Variants of a minibinder against a Mov34/MPN/PAD-1 family protein

The starting design is a helical minibinder of 92 residues that lays its second and third helices, and the loop between them, against a Mov34/MPN/PAD-1 family protein from Lactobacillales. All structures and effects on binding here are a prediction model's presumably reasonable guesses, not measurements.

Target sequence: MEEKLKKFVLPSRNNLIIHTNVLEVFSFYRQRSLTDSESGGFLLGYQNLTTNSIIIDDLSVPQKKDFKKPIRFIIRDSGHKKKIQQAQKGGSFFLGTWHTHPQDFVSPSFIDISDWKESIKKEKPAADFMVFVIVGRQEIGVWVGDNEQKKIMRIREKL

Starting design: SEEIHKMARDIIKKLKDAIKNSKKLNAKELEDIFKEQLDAHDEVNELFEKNIYEDDQEGKDLDKEIDDLLNELYDIYAKRKKEEEEKEKKHN

The predicted pose of the binder on its target:
Amino acid sequence: MEEKLKKFVLPSRNNLIIHTNVLEVFSFYRQRSLTDSESGGFLLGYQNLTTNSIIIDDLSVPQKKDFKKPIRFIIRDSGHKKKIQQAQKGGSFFLGTWHTHPQDFVSPSFIDISDWKESIKKEKPAADFMVFVIVGRQEIGVWVGDNEQKKIMRIREKL
Amino acid sequence: SEEIHKMARDIIKKLKDAIKNSKKLNAKELEDIFKEQLDAHDEVNELFEKNIYEDDQEGKDLDKEIDDLLNELYDIYAKRKKEEEEKEKKHN
């Protein structure tokens, strides 16, 4: 049984690494039918001070009070913030957000982009970039936000 | 940008037409329209992604309307599918 990490190339040329346990949760919540609601949460991890790689090693998951529809997910349950607080004790900090799309291949909507721009203004990730993940039915898309330039850039997997 | 907005308005029109005429549509027909417009919306998002740095309040407003209409059509579809399954059980 082989462990499958995913690596992406940051604008800084360093790696963004998504650990297997996070990928397994993405696969669990991936929308597989039109009746599945969108899911989402916070991404957690750290930036390695020696390599400058960003490591996503944990996440929050949908909670009872969250707003969930096939085309929309909004974090509302306090369990998400509690997960961040718990993860910090183990050295994993807020890095960004993830959510699912019902489509096979992913592109952010106008609303997704607007939400991400607002997050970049209001939140400070524990890394040089804020990370945004969209989980589609057949792919995972990753974008990063630069707090200084307020740019959102899609990054590509390193194969 | 004007082309992207026109495409979004076409999606909105087709969704509104499907909702308005939904009583004449079975669950399969509603599903096909929903999937077609979901794919069209993804195409709009792909074109928008190429211009991700521009502020576009009209695009955001159109996108919200599409989301609302897609969820409304989904609710109609889900109800119709449940009704059809119940009728099928009574005849089988």

Binder helix 2 runs from target L34 past P102 and Q103 to the target's S107–S109 loop and W143. The binder's connecting loop reaches target I113, K151 and I152. Helix 3 returns across target F110, I111 and I71 to L34 and T35, while helix 1 touches target F110 through binder I4.

1. G59W, in helix 3, is predicted to diminish binding greatly. The glycine only grazes target F110, and with tryptophan the binder cannot be placed reliably. There is probably no room for an indole here. The start remains the running best.

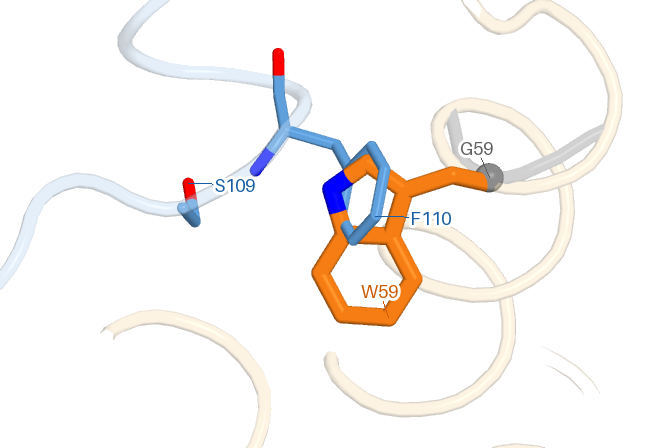
G59W laid onto the earlier design's pose near target S109 and F110, with the old side chain gray, the new one orange and target residues blue. Throughout, dashed lines are the polar contacts of just the one model drawn; the discussion ignores those that don't recur across predictions.

2. D67V, further along helix 3, is superior by the score and becomes the running best. The aspartate lies against target I71, whereas valine also reaches R72 and I111. A branched hydrocarbon plausibly suits these isoleucines better than a carboxylate, which is costly to strip of water.

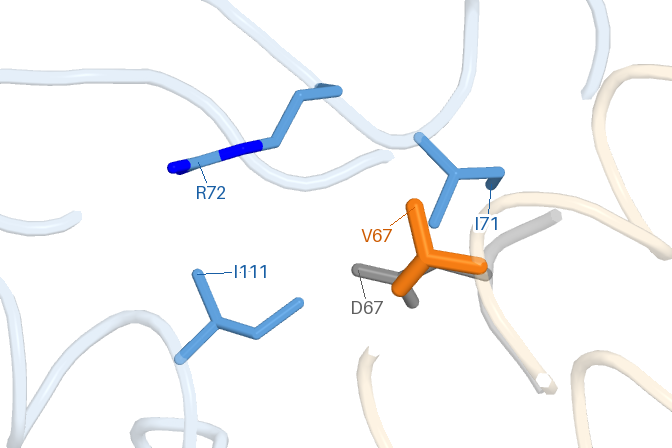
D67V with target I71, R72 and I111.

3. With D63W, also in helix 3, the design is far inferior by the score, so the aspartate stays. It hydrogen-bonds to target S109 and the backbone of I111 while nestling against F110 and I111. Tryptophan yields no dependable pose, perhaps because its bulky ring cannot reproduce those bonds.

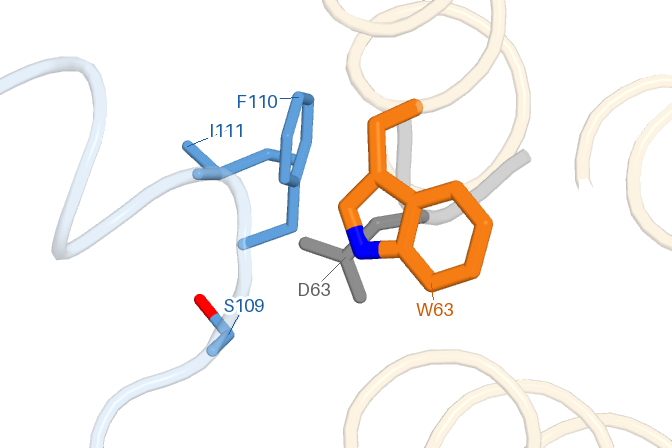
D63W beside target S109, F110 and I111.

4. N45L, in helix 2, is predicted to diminish binding sharply and is dropped. The asparagine rests on target S107, P108 and S109, a loop whose hydroxyls and backbone likely favor a polar neighbor. The leucine design's placement is too uncertain to interpret.

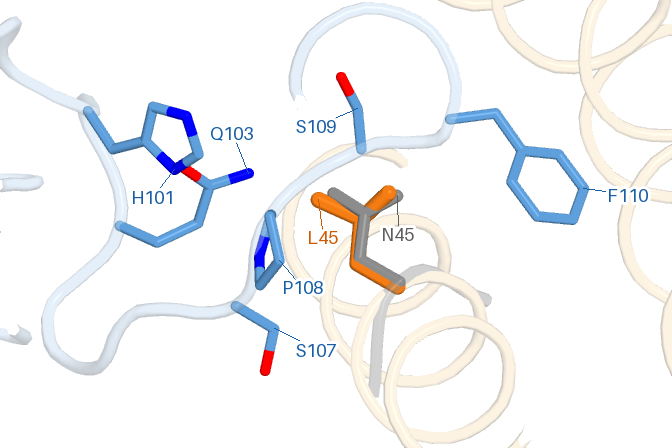
N45L with target H101, Q103 and S107 through F110.

5. F48V, a turn further along helix 2, is predicted to boost binding and is carried forward. Phenylalanine touches target S109, F110 and I113, valine keeps only F110, and binder V67 loses target I111. The ring may have crowded the interface, but the contacts alone do not explain the gain.

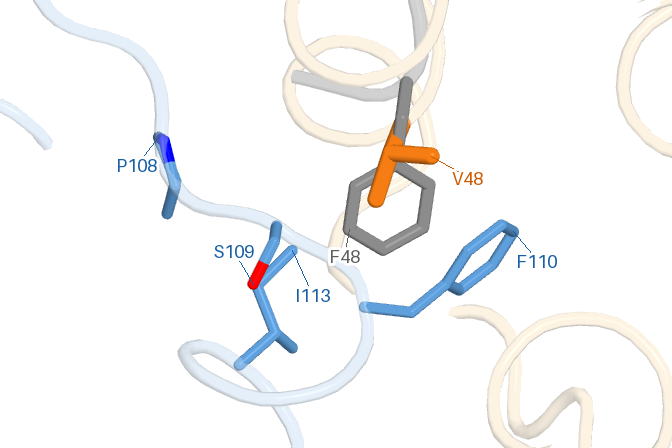
F48V among target P108, S109, F110 and I113.

6. The helix 1 edit I4F is inferior by the score and is not kept. Both side chains meet target F110, and binder V67 regains target I111, so the contacts offer no clear cause. The larger ring may simply fit less comfortably.

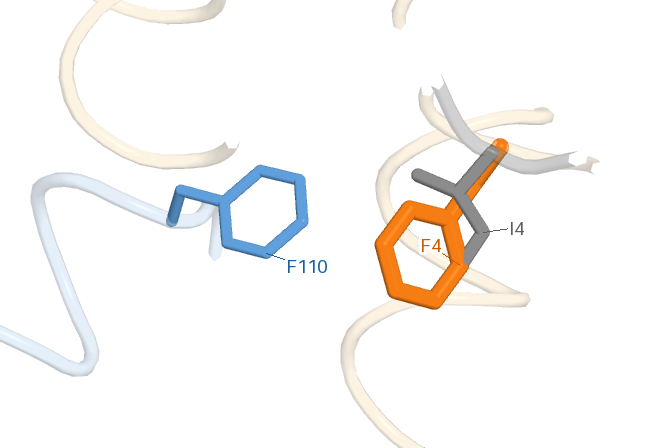
I4F next to target F110.

7. Y74I, in helix 3, is predicted to boost binding greatly, giving a new running best. Going into this edit, the tyrosine contacts target T35 and P70. Isoleucine meets target L34 and P70, while binder Y77 takes over target T35. A compact aliphatic group apparently matches the leucine and proline surface better than a long phenol.

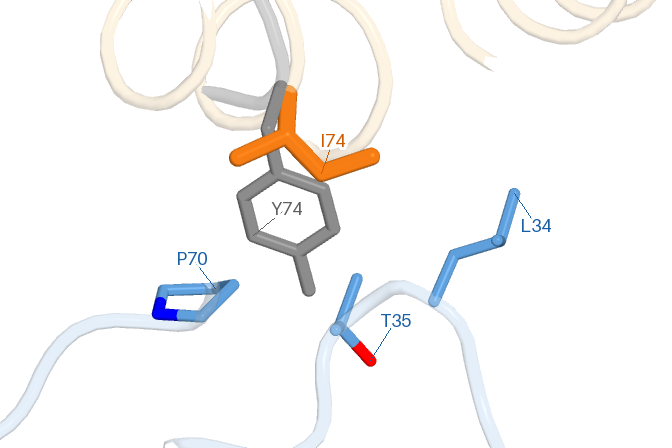
Y74I with target L34, T35 and P70.

8. D63W, now made on this running best, is far inferior by the score and is discarded. This time there is a pose to read: tryptophan lies against target F110 and I111, but the hydrogen bonds to S109 and the I111 backbone are gone. Among other shifts, binder E49 loses its bond to target S107 and binder D42 gains one to target Q103. Both tests suggest that D63 is a polar anchor that bulk cannot replace.

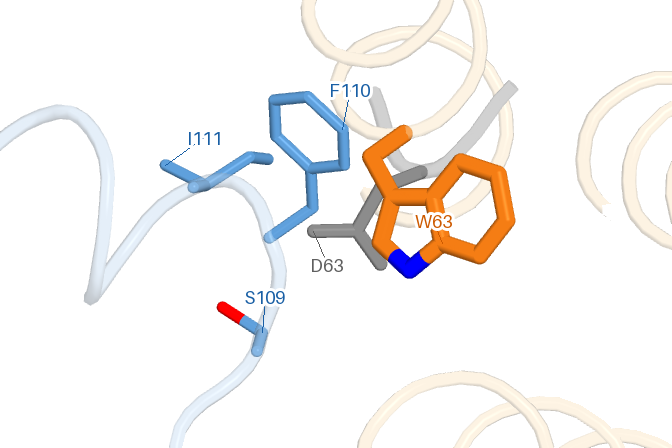
D63W with target S109, F110 and I111.

9. K60L, early in helix 3, is superior by the score and joins the running best. Lysine hydrogen-bonds to target S114. Leucine gives up that bond but touches F110 and I111 as well as S114, and binder D63 gains a bond to the backbone of target F110. Covering this hydrophobic patch seems worth more than the lysine's bond.

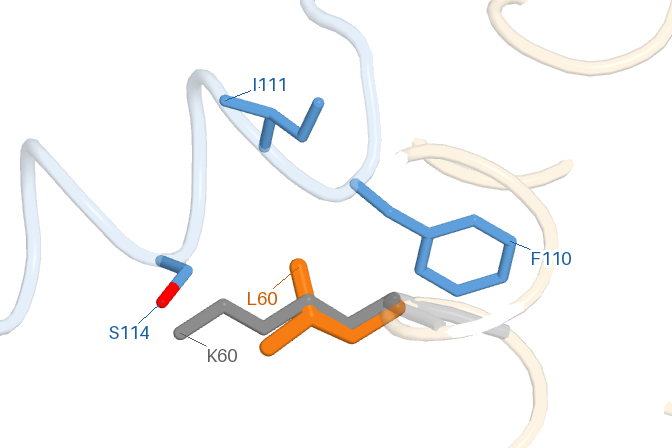
K60L beside target F110, I111 and S114.

10. E46H, in helix 2, leaves predicted binding about the same and is not adopted. Glutamate only brushes target S107, while histidine rests against it and forms a hydrogen bond. That bond may do little more than replace one to water.

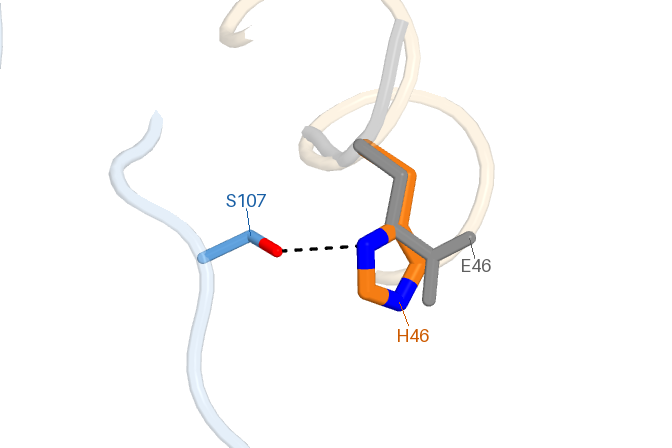
E46H near target S107.

11. E49L, late in helix 2, is predicted to diminish binding, so the glutamate is retained. It hydrogen-bonds to target S107 and W143 and lies against P108 and W143. Leucine keeps only P108, which suggests that the carboxylate's bonds matter here.

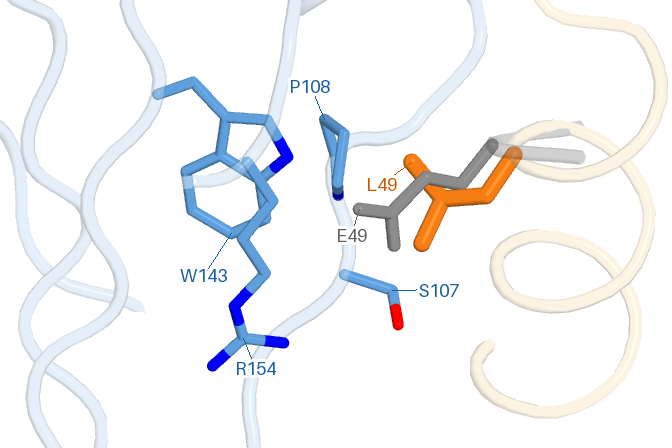
E49L with target S107, P108, W143 and R154.

12. Back in helix 1, I4V is about level by the score, and the running best stands. Valine still reaches target F110, and elsewhere binder V48 gains target I113 and binder Y53 gains target I152. The position seems to accept a smaller aliphatic group more readily than an aromatic one.

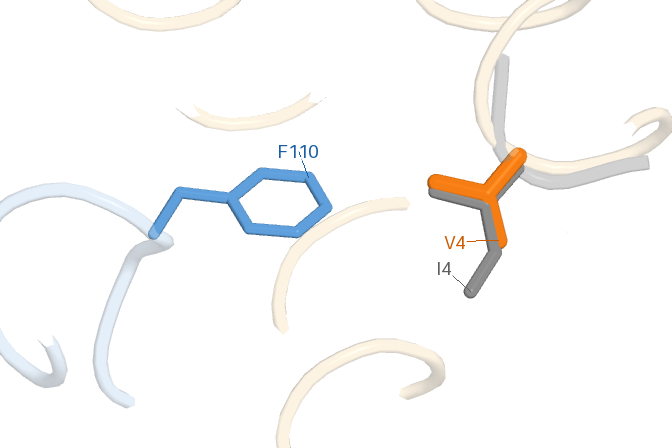
I4V beside target F110.

13. K35M, in helix 2, makes no appreciable difference to predicted binding and is left out. Either side chain leans on target L34, which binder Y77 now also touches. The lysine's hydrocarbon stem probably already supplies what methionine offers.

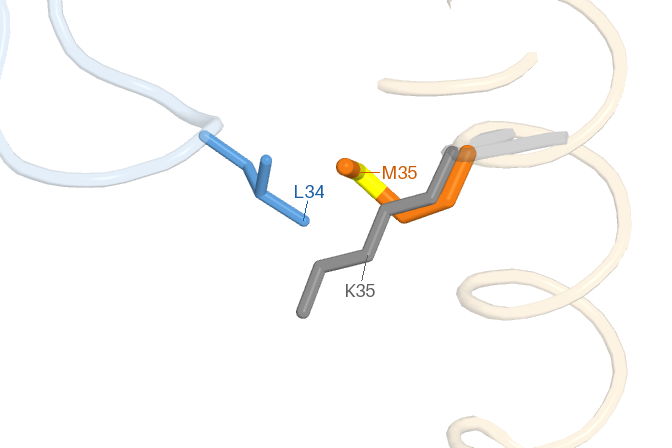
K35M next to target L34.

14. In the binder's connecting loop, I52M roughly ties by the score, so isoleucine stays. Both residues contact target I113 and I152 and hydrogen-bond through their backbone to target K117. Either hydrophobic shape appears to serve.

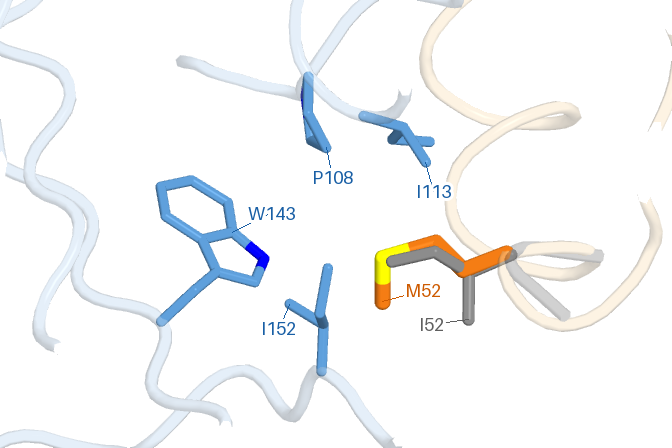
I52M among target P108, I113, W143 and I152.

15. N45L, repeated on the current running best, is inferior by the score and is set aside. Leucine now has an interpretable pose and touches target S107, P108 and S109, just as asparagine does. With the partners unchanged, the loss may reflect a nonpolar group covering polar loop atoms.

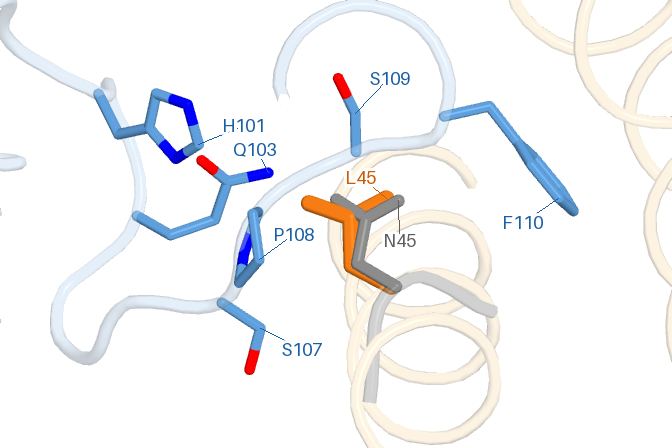
N45L beside target S107 through F110, with H101 and Q103.

16. At the same position, N45H is predicted to diminish binding, and asparagine is kept. Histidine preserves the loop contacts and even adds a hydrogen bond to the backbone of target S107. Polarity alone thus seems insufficient, and the small amide's shape probably counts too.

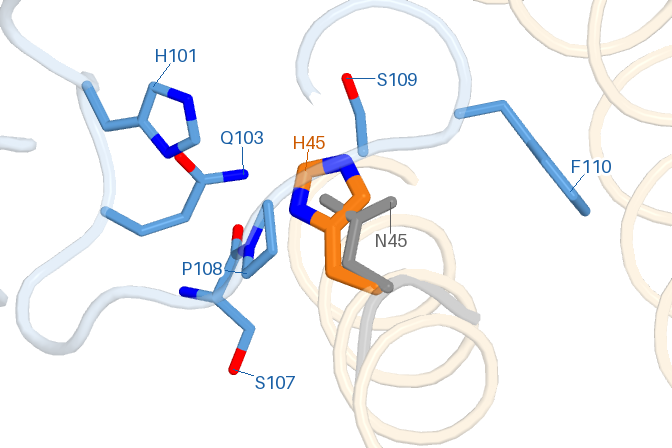
N45H with target H101, Q103 and S107 through F110.

17. H41S, in helix 2, leaves predicted binding essentially unchanged and is not taken up. Histidine only skims target Q103 and S109, and serine has no consistent partner, so this position likely contributes little.

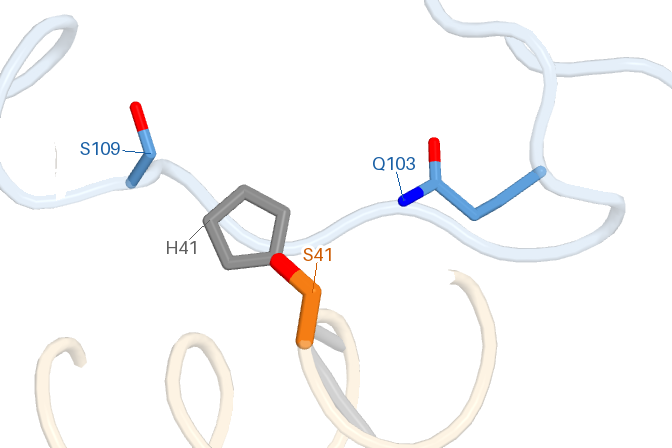
H41S near target Q103 and S109.

The best overall is design 9, which carries F48V/K60L/D67V/Y74I. It is far superior to the start by the score, and its interface is predicted with confidence.

Final design: SEEIHKMARDIIKKLKDAIKNSKKLNAKELEDIFKEQLDAHDEVNELVEKNIYEDDQEGLDLDKEIVDLLNELIDIYAKRKKEEEEKEKKHN

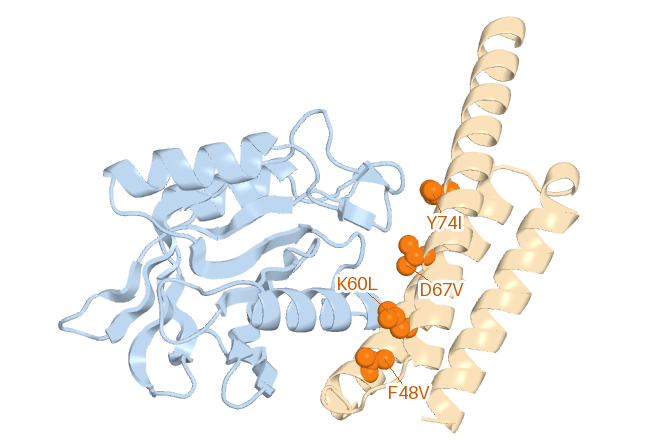
The whole final complex, with the target pale blue, the binder pale orange and the side chains that differ from the start as orange spheres.

The predictions favor a binder that covers this target's hydrophobic patches with modest aliphatic side chains. Binder V48 and L60 meet target F110, binder V67 spans target I71 and I111, and binder I74, the largest single gain, meets target L34 and P70. Binder position 4 accepts isoleucine or valine, and position 52 isoleucine or methionine.

Around the target's S107–S109 loop, they favor keeping particular polar residues: binder D63 bonded to target S109 and the F110 and I111 backbone, binder E49 bonded to target S107 and W143, and the small amide of binder N45 against the loop. The edits tested at binder positions 35, 41 and 46 make little predicted difference. The choices to avoid in the binder are tryptophan at 59 or 63, phenylalanine at 4 or 48, tyrosine at 74, leucine at 45 or 49, and histidine at 45.